# A helical minibinder against a PemK family transcriptional regulator

The target is a bacterial PemK family transcriptional regulator: MRRGEVWWANLPAPMGKRPVVLLSRDEAYPIRSAITVAEVTTRVRGIPVEVPLGPEDGLPKKCVVNLDTIATIRKELLIERIALLRREKIEQINNSIKFALALP

The starting design is a minibinder of 83 residues: NKVNMTPKQLRMLLYEAQFDANGALDDGSFVGAARFLVKYRSEFENIKEGGEKYLKALQEFYKELVKQYGDDFKETFEEVDAQ

A model of the two together, with the target as the first chain:
């Protein structure tokens, strides 16, 4: 596990089984019982907190990661790795996190 | 005639099925999710070799959705599947 991987996860009800992007720093995964993630969805709104993802990223179709859906989940809820995002997408995600959380 | 797919293509098709069904459920559509599940089940049934593993995985995903959404989703799926 490392930052920028896309995983299937069992999110708490009502969301259930959803794809997520790992956002915690790399050092957290072997040590922490809980990690920070954001939801991946095919429901696109076209807003700055969304980063486009798709087949070029190793995903099956066009979707987005939504940085308004940042959550902390137990690491054991991660099921299966789908992909690892390229650096360019991780940088876009970093910028959208700054927007979503009003960071400089 | 049935279709050949690589293991990678089959895995991506399973992910696509789950993405589409979850997307429909996010929109509040049991009918939409059910239609996707029926569609992708048919696609896996049309695989010449290696499709059975993915039909089982899709059935397990359906069971998880029934557990999560209850009898209302199950009844909707059965109605859609009967069409």

The site on the target combines strands, which carry W8, K17, R18, P19, V40 and E80, with loops that include A13 to G16, T42, R43, P60 and K61. Every structure and binding effect described here is computed rather than measured. Each trial modifies the incumbent, the best design so far, and is judged against it.

## The middle of the first helix

Trial 1 makes the substitution F19I in the binder's first helix. The starting design cannot be placed reliably on the target, so the contacts of F19 are unknown. The bottom line is poorer predicted binding. The variant's position is equally uncertain, leaving no structural explanation.

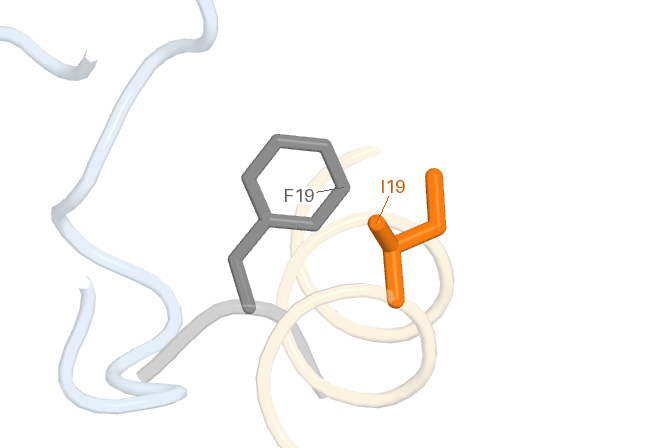
F19I, with the old binder overlaid on the new pose, the old side chain gray and the new one orange; target residues, blue elsewhere, are too distant to appear. Only one of the repeated predictions is pictured each time, with dashes for its possible hydrogen bonds; the discussion ignores those that don't recur across predictions.

Trial 2 pairs D26K in the first helix with F61L in the third, neither at a position with known contacts. There is reason to expect weaker binding. Again no dependable pose emerges, and the starting design remains the incumbent.

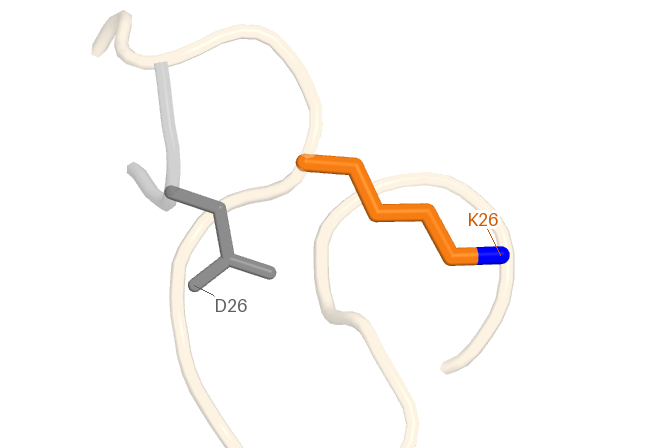
D26K, with the old binder overlaid on the new pose and no target residue near enough to draw.

Trial 3 introduces G23V, replacing a first-helix glycine whose partners are likewise unknown. The modelled interface is plausibly far more stable, and this variant becomes the incumbent. The binder now has a defined pose, although V23 only brushes target R18, T41, T42 and R43. Such light contact hardly explains the gain; replacing a flexible glycine may also steady the helix.

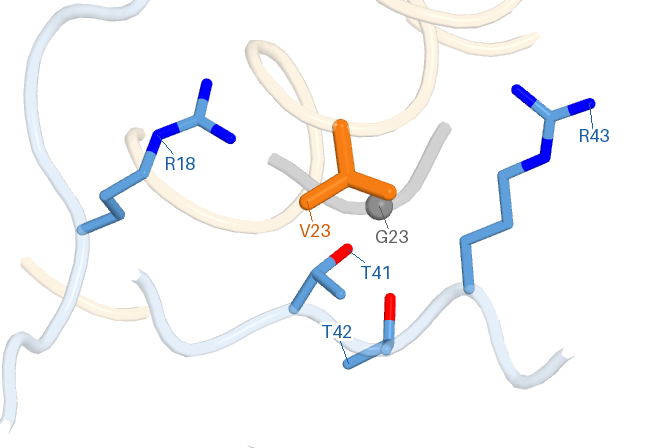
G23V beside target R18, T41, T42 and R43.

Trial 4 makes F19W. In the incumbent, F19 rests against target W8, R18, P19, V40, T41 and T42. In a word, the prediction is better, by a wide margin, and W19 is carried forward. Tryptophan keeps those contacts, reaches target P60 and C63, and hydrogen-bonds to the backbone of V40. Binder E16 also gains a salt bridge with target K61. The indole probably suits this site by offering both a broader surface and an NH donor.

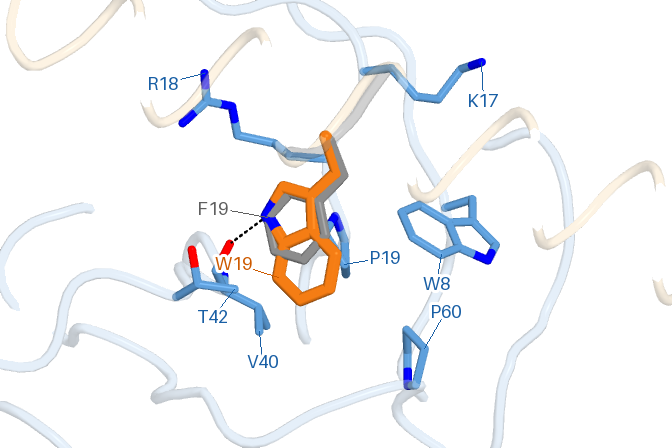
F19W among target W8, R18, P19, V40, T42 and P60.

## Around target W8 and K61

Trial 5 combines Y15N with the reversal W19F. Binder Y15 lies against target W8, K17 and E80, while W19 holds the contacts just described. The bottom line is much poorer predicted binding. N15 touches W8 and hydrogen-bonds to K17, but loses E80. F19 gives up target P60, C63 and the V40 hydrogen bond, and the binder's E16 salt bridge disappears. The reversal alone could account for a large loss, so the effect of Y15N is unclear.

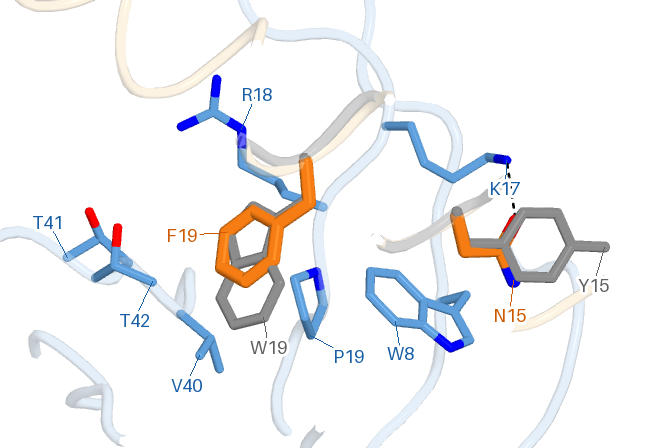
Y15N and W19F with target W8, K17, R18, P19 and V40 to T42.

Trial 6 tests E16K, at a glutamate that contacts target P60 and pairs with K61. There is reason to expect far weaker binding. K16 still touches P60, but the salt bridge is gone, and a new contact between binder W19 and K61 does not compensate. An attraction to the target lysine has probably become a repulsion.

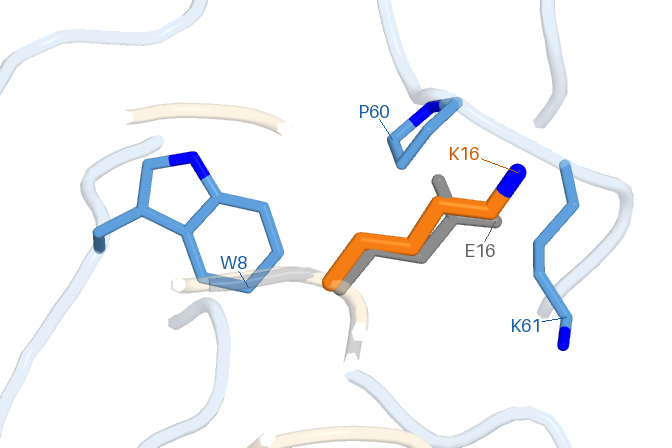
E16K near target W8, P60 and K61.

Trial 7 makes Y15F, removing the hydroxyl from the ring that meets target W8, K17 and E80. The predicted interface is plausibly much less stable. F15 retains W8 and K17 but touches target I79 in place of E80. This suggests that a polar group on the ring matters near that acidic side chain.

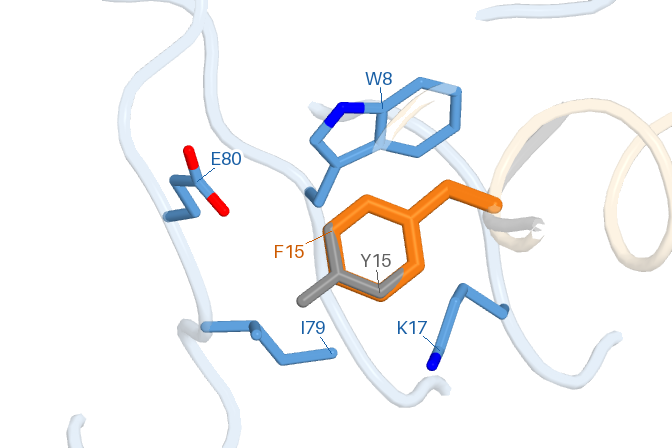
Y15F with target W8, K17, I79 and E80.

Trial 8 joins E16V to Y40I in the second helix. Binder E16 contacts target P60 and bridges to K61, which Y40 only grazes. The predicted result, in a word, is worse. V16 sits against target W8 and P60, and I40 has no lasting contact. Binder W19 gains target K61, while Y15 loses K17. The missing salt bridge is a likely cause, though the substitutions are not separated.

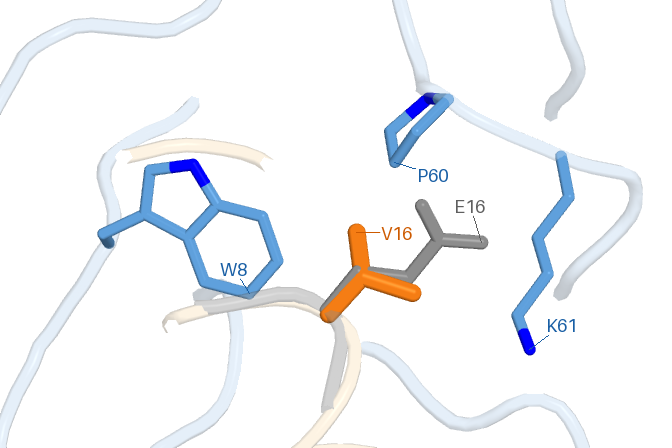
E16V beside target W8, P60 and K61.

Trial 9 introduces Y15W at the tyrosine lying on target W8, K17 and E80. On balance, predicted binding is about unchanged, and the incumbent keeps Y15. W15 preserves these partners and adds target I79. Like tyrosine, it combines an aromatic face with a hydrogen-bond donor, which may explain why it serves where phenylalanine does not.

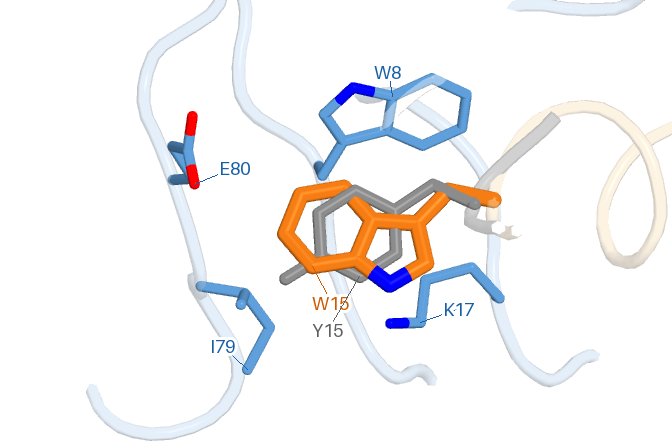
Y15W against target W8, K17, I79 and E80.

Trial 10 combines M12Y with Y15I. Both original residues contact target W8 and E80, and Y15 also meets K17. Binding is expected to be far weaker. The binder can no longer be positioned with confidence. A rigid ring replacing flexible methionine, or a branched aliphatic chain replacing tyrosine, could disturb the fit around W8.

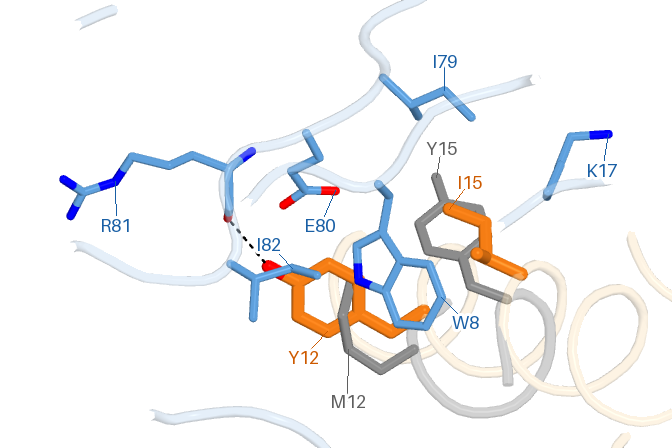
M12Y and Y15I with target W8, K17 and I79 to I82.

Trial 11 makes W19Y, replacing the indole that spans target W8, P19, P60 and C63 and bonds to the V40 backbone. The computed interface is plausibly far less stable. No reliable pose remains to inspect. With phenylalanine also inferior here, tryptophan's size and the placement of its donor appear hard to imitate.

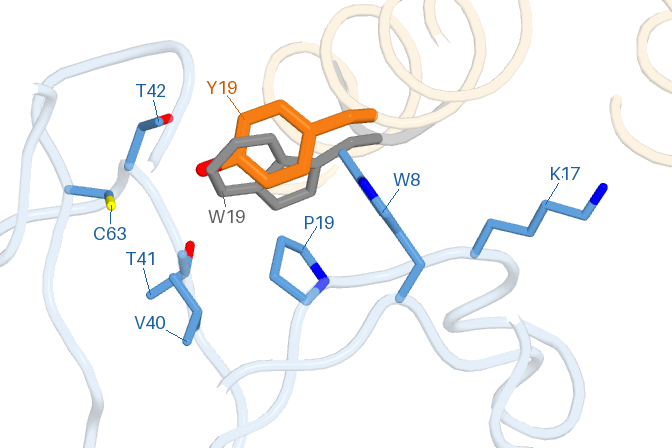
W19Y among target W8, K17, P19, V40 to T42 and C63.

## The flanking loops and polar contacts

Trial 12 pairs S29D, in a binder loop with no persistent target contact, with Q68L, at a third-helix residue that skims target A13 and P14. Summed up in a word, the prediction is better, and both substitutions enter the incumbent. D29 still has no regular partner, and L68 touches the same residues just as lightly. The contacts neither explain the gain nor show which substitution supplies it.

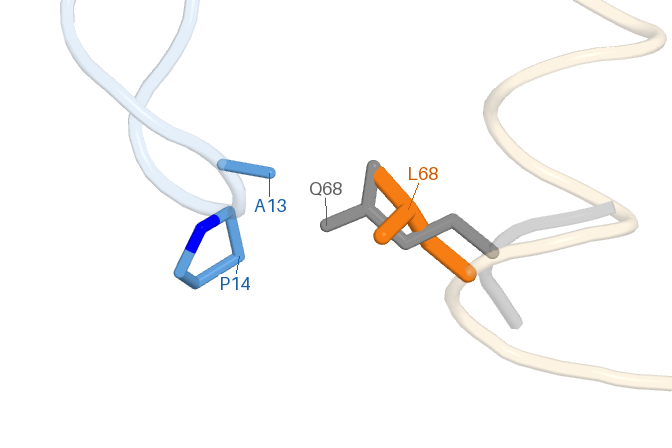
Q68L near target A13 and P14.

Trial 13 tests Y15Q; in the new incumbent, Y15 leans on target W8 and K17. The upshot is poorer predicted binding. Q15 keeps both contacts and adds a hydrogen bond to target E80. A polar group alone apparently cannot replace one carried on an aromatic ring.

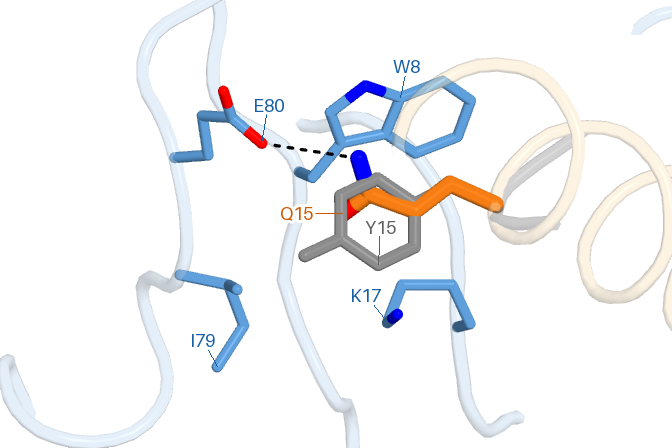
Y15Q with target W8, K17, I79 and E80.

Trial 14 combines R11P and D20N in the first helix, where R11 forms a salt bridge with target E80 and D20 with target K61. There is reason to expect much weaker binding. P11 makes no sustained contact, N20 holds K61 by a hydrogen bond only, and binder Y40 loses its own hydrogen bond to K61. The lost charge pairs may both contribute, as may proline's tendency to distort a helix.

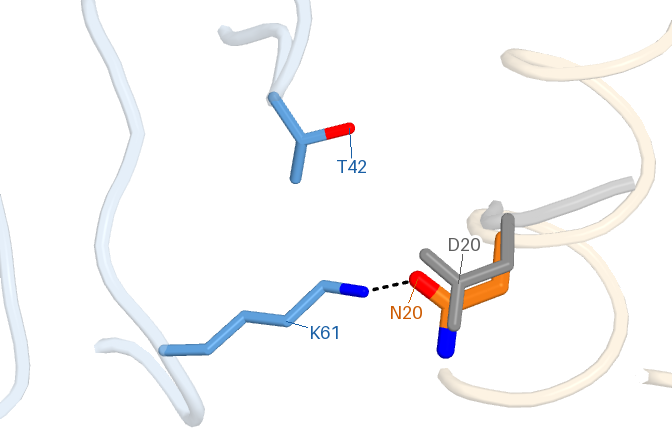
D20N beside target T42 and K61.

Trial 15 makes N22D and L68I. Binder N22, in the first helix, hydrogen-bonds to the backbone of target M15 and K17, while L68 grazes A13 and P14. The modelled interface is plausibly far less stable. D22 touches target G16 and keeps the K17 bond but not that to M15, and I68 loses regular contact. Binder Y15 trades packing against K17 for a hydrogen bond to E80, while W19 and Y40 lose their hydrogen bonds to the target. Aspartate lacks the amide donor, a likely liability, although L68I may share responsibility.

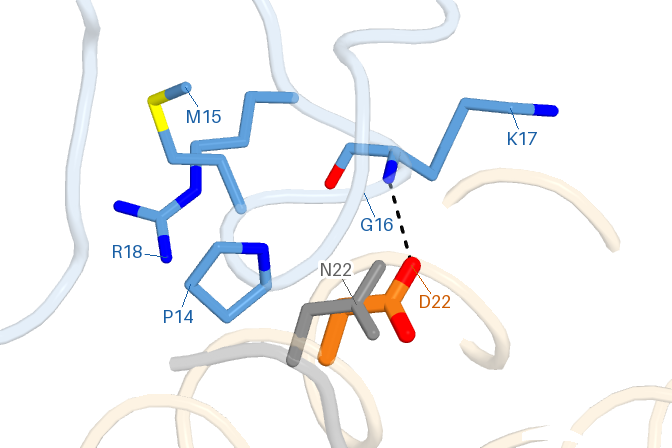
N22D along target P14 to R18.

Trial 16 makes N22L alone, again replacing the amide bonded to target M15 and K17. In a word, predicted binding is worse, and greatly so. L22 lies against target G16 and K17 without either backbone bond. Binder Y15 gains a hydrogen bond to target E80, but W19 and Y40 again lose theirs. N22 thus seems to hold the helix in a position that supports other contacts.

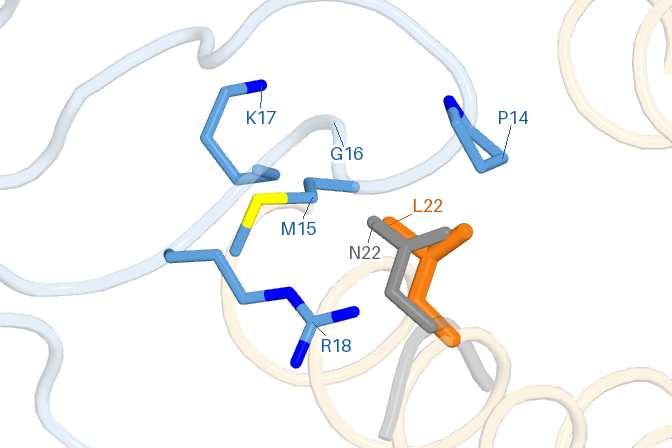
N22L along target P14 to R18.

Trial 17 introduces R11H at the arginine paired with target E80. The bottom line is poorer predicted binding. H11 offers a hydrogen bond in place of the salt bridge, and binder M12 loses contact with E80. Shorter and mostly neutral, histidine is probably a weaker partner for the carboxylate.

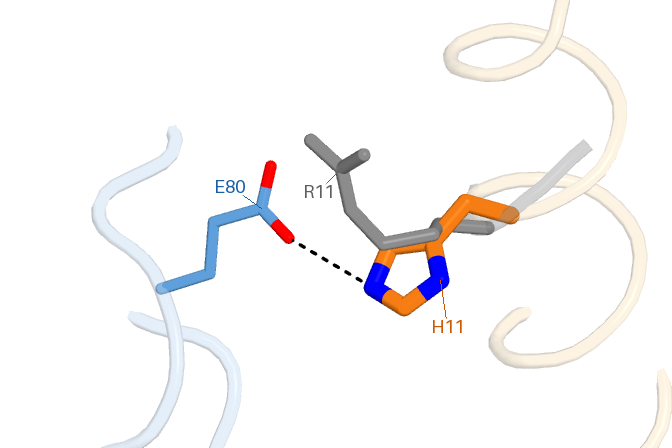
R11H beside target E80.

## The interface as a whole

The best design is that of trial 12, which carries F19W, G23V, S29D and Q68L and is predicted to bind far better than the start: NKVNMTPKQLRMLLYEAQWDANVALDDGDFVGAARFLVKYRSEFENIKEGGEKYLKALQEFYKELVKLYGDDFKETFEEVDAQ

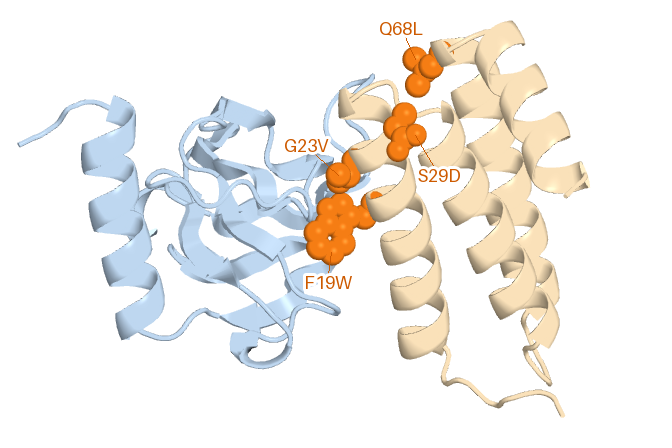
The final complex, with the target pale blue, the binder pale orange and the side chains that differ from the start as orange spheres.

The predictions favor an interface carried by the binder's first helix. At its center is tryptophan at 19, covering the surface from target W8 to C63 and bonding to the V40 backbone. Position 15 prefers an aromatic ring with a donor, either tyrosine or tryptophan, and joins M12 against target W8. Asparagine at 22 engages the target backbone, and valine is strongly preferred to glycine at 23. Binder D29 and L68 are favored as a pair, for unclear reasons.

Complementary charges surround this center: binder R11 meets target E80, E16 and D20 meet K61, D26 meets R18 despite the nearby target E39, and D27 meets R43. Binder Q18 and Y40 add hydrogen bonds to target K17 and K61, respectively, though not all these contacts are tested individually. The predictions disfavor smaller rings at 19, loss of either ring or donor at 15, replacement of the amide at 22, and removal or reversal of the charges facing target E80 and K61.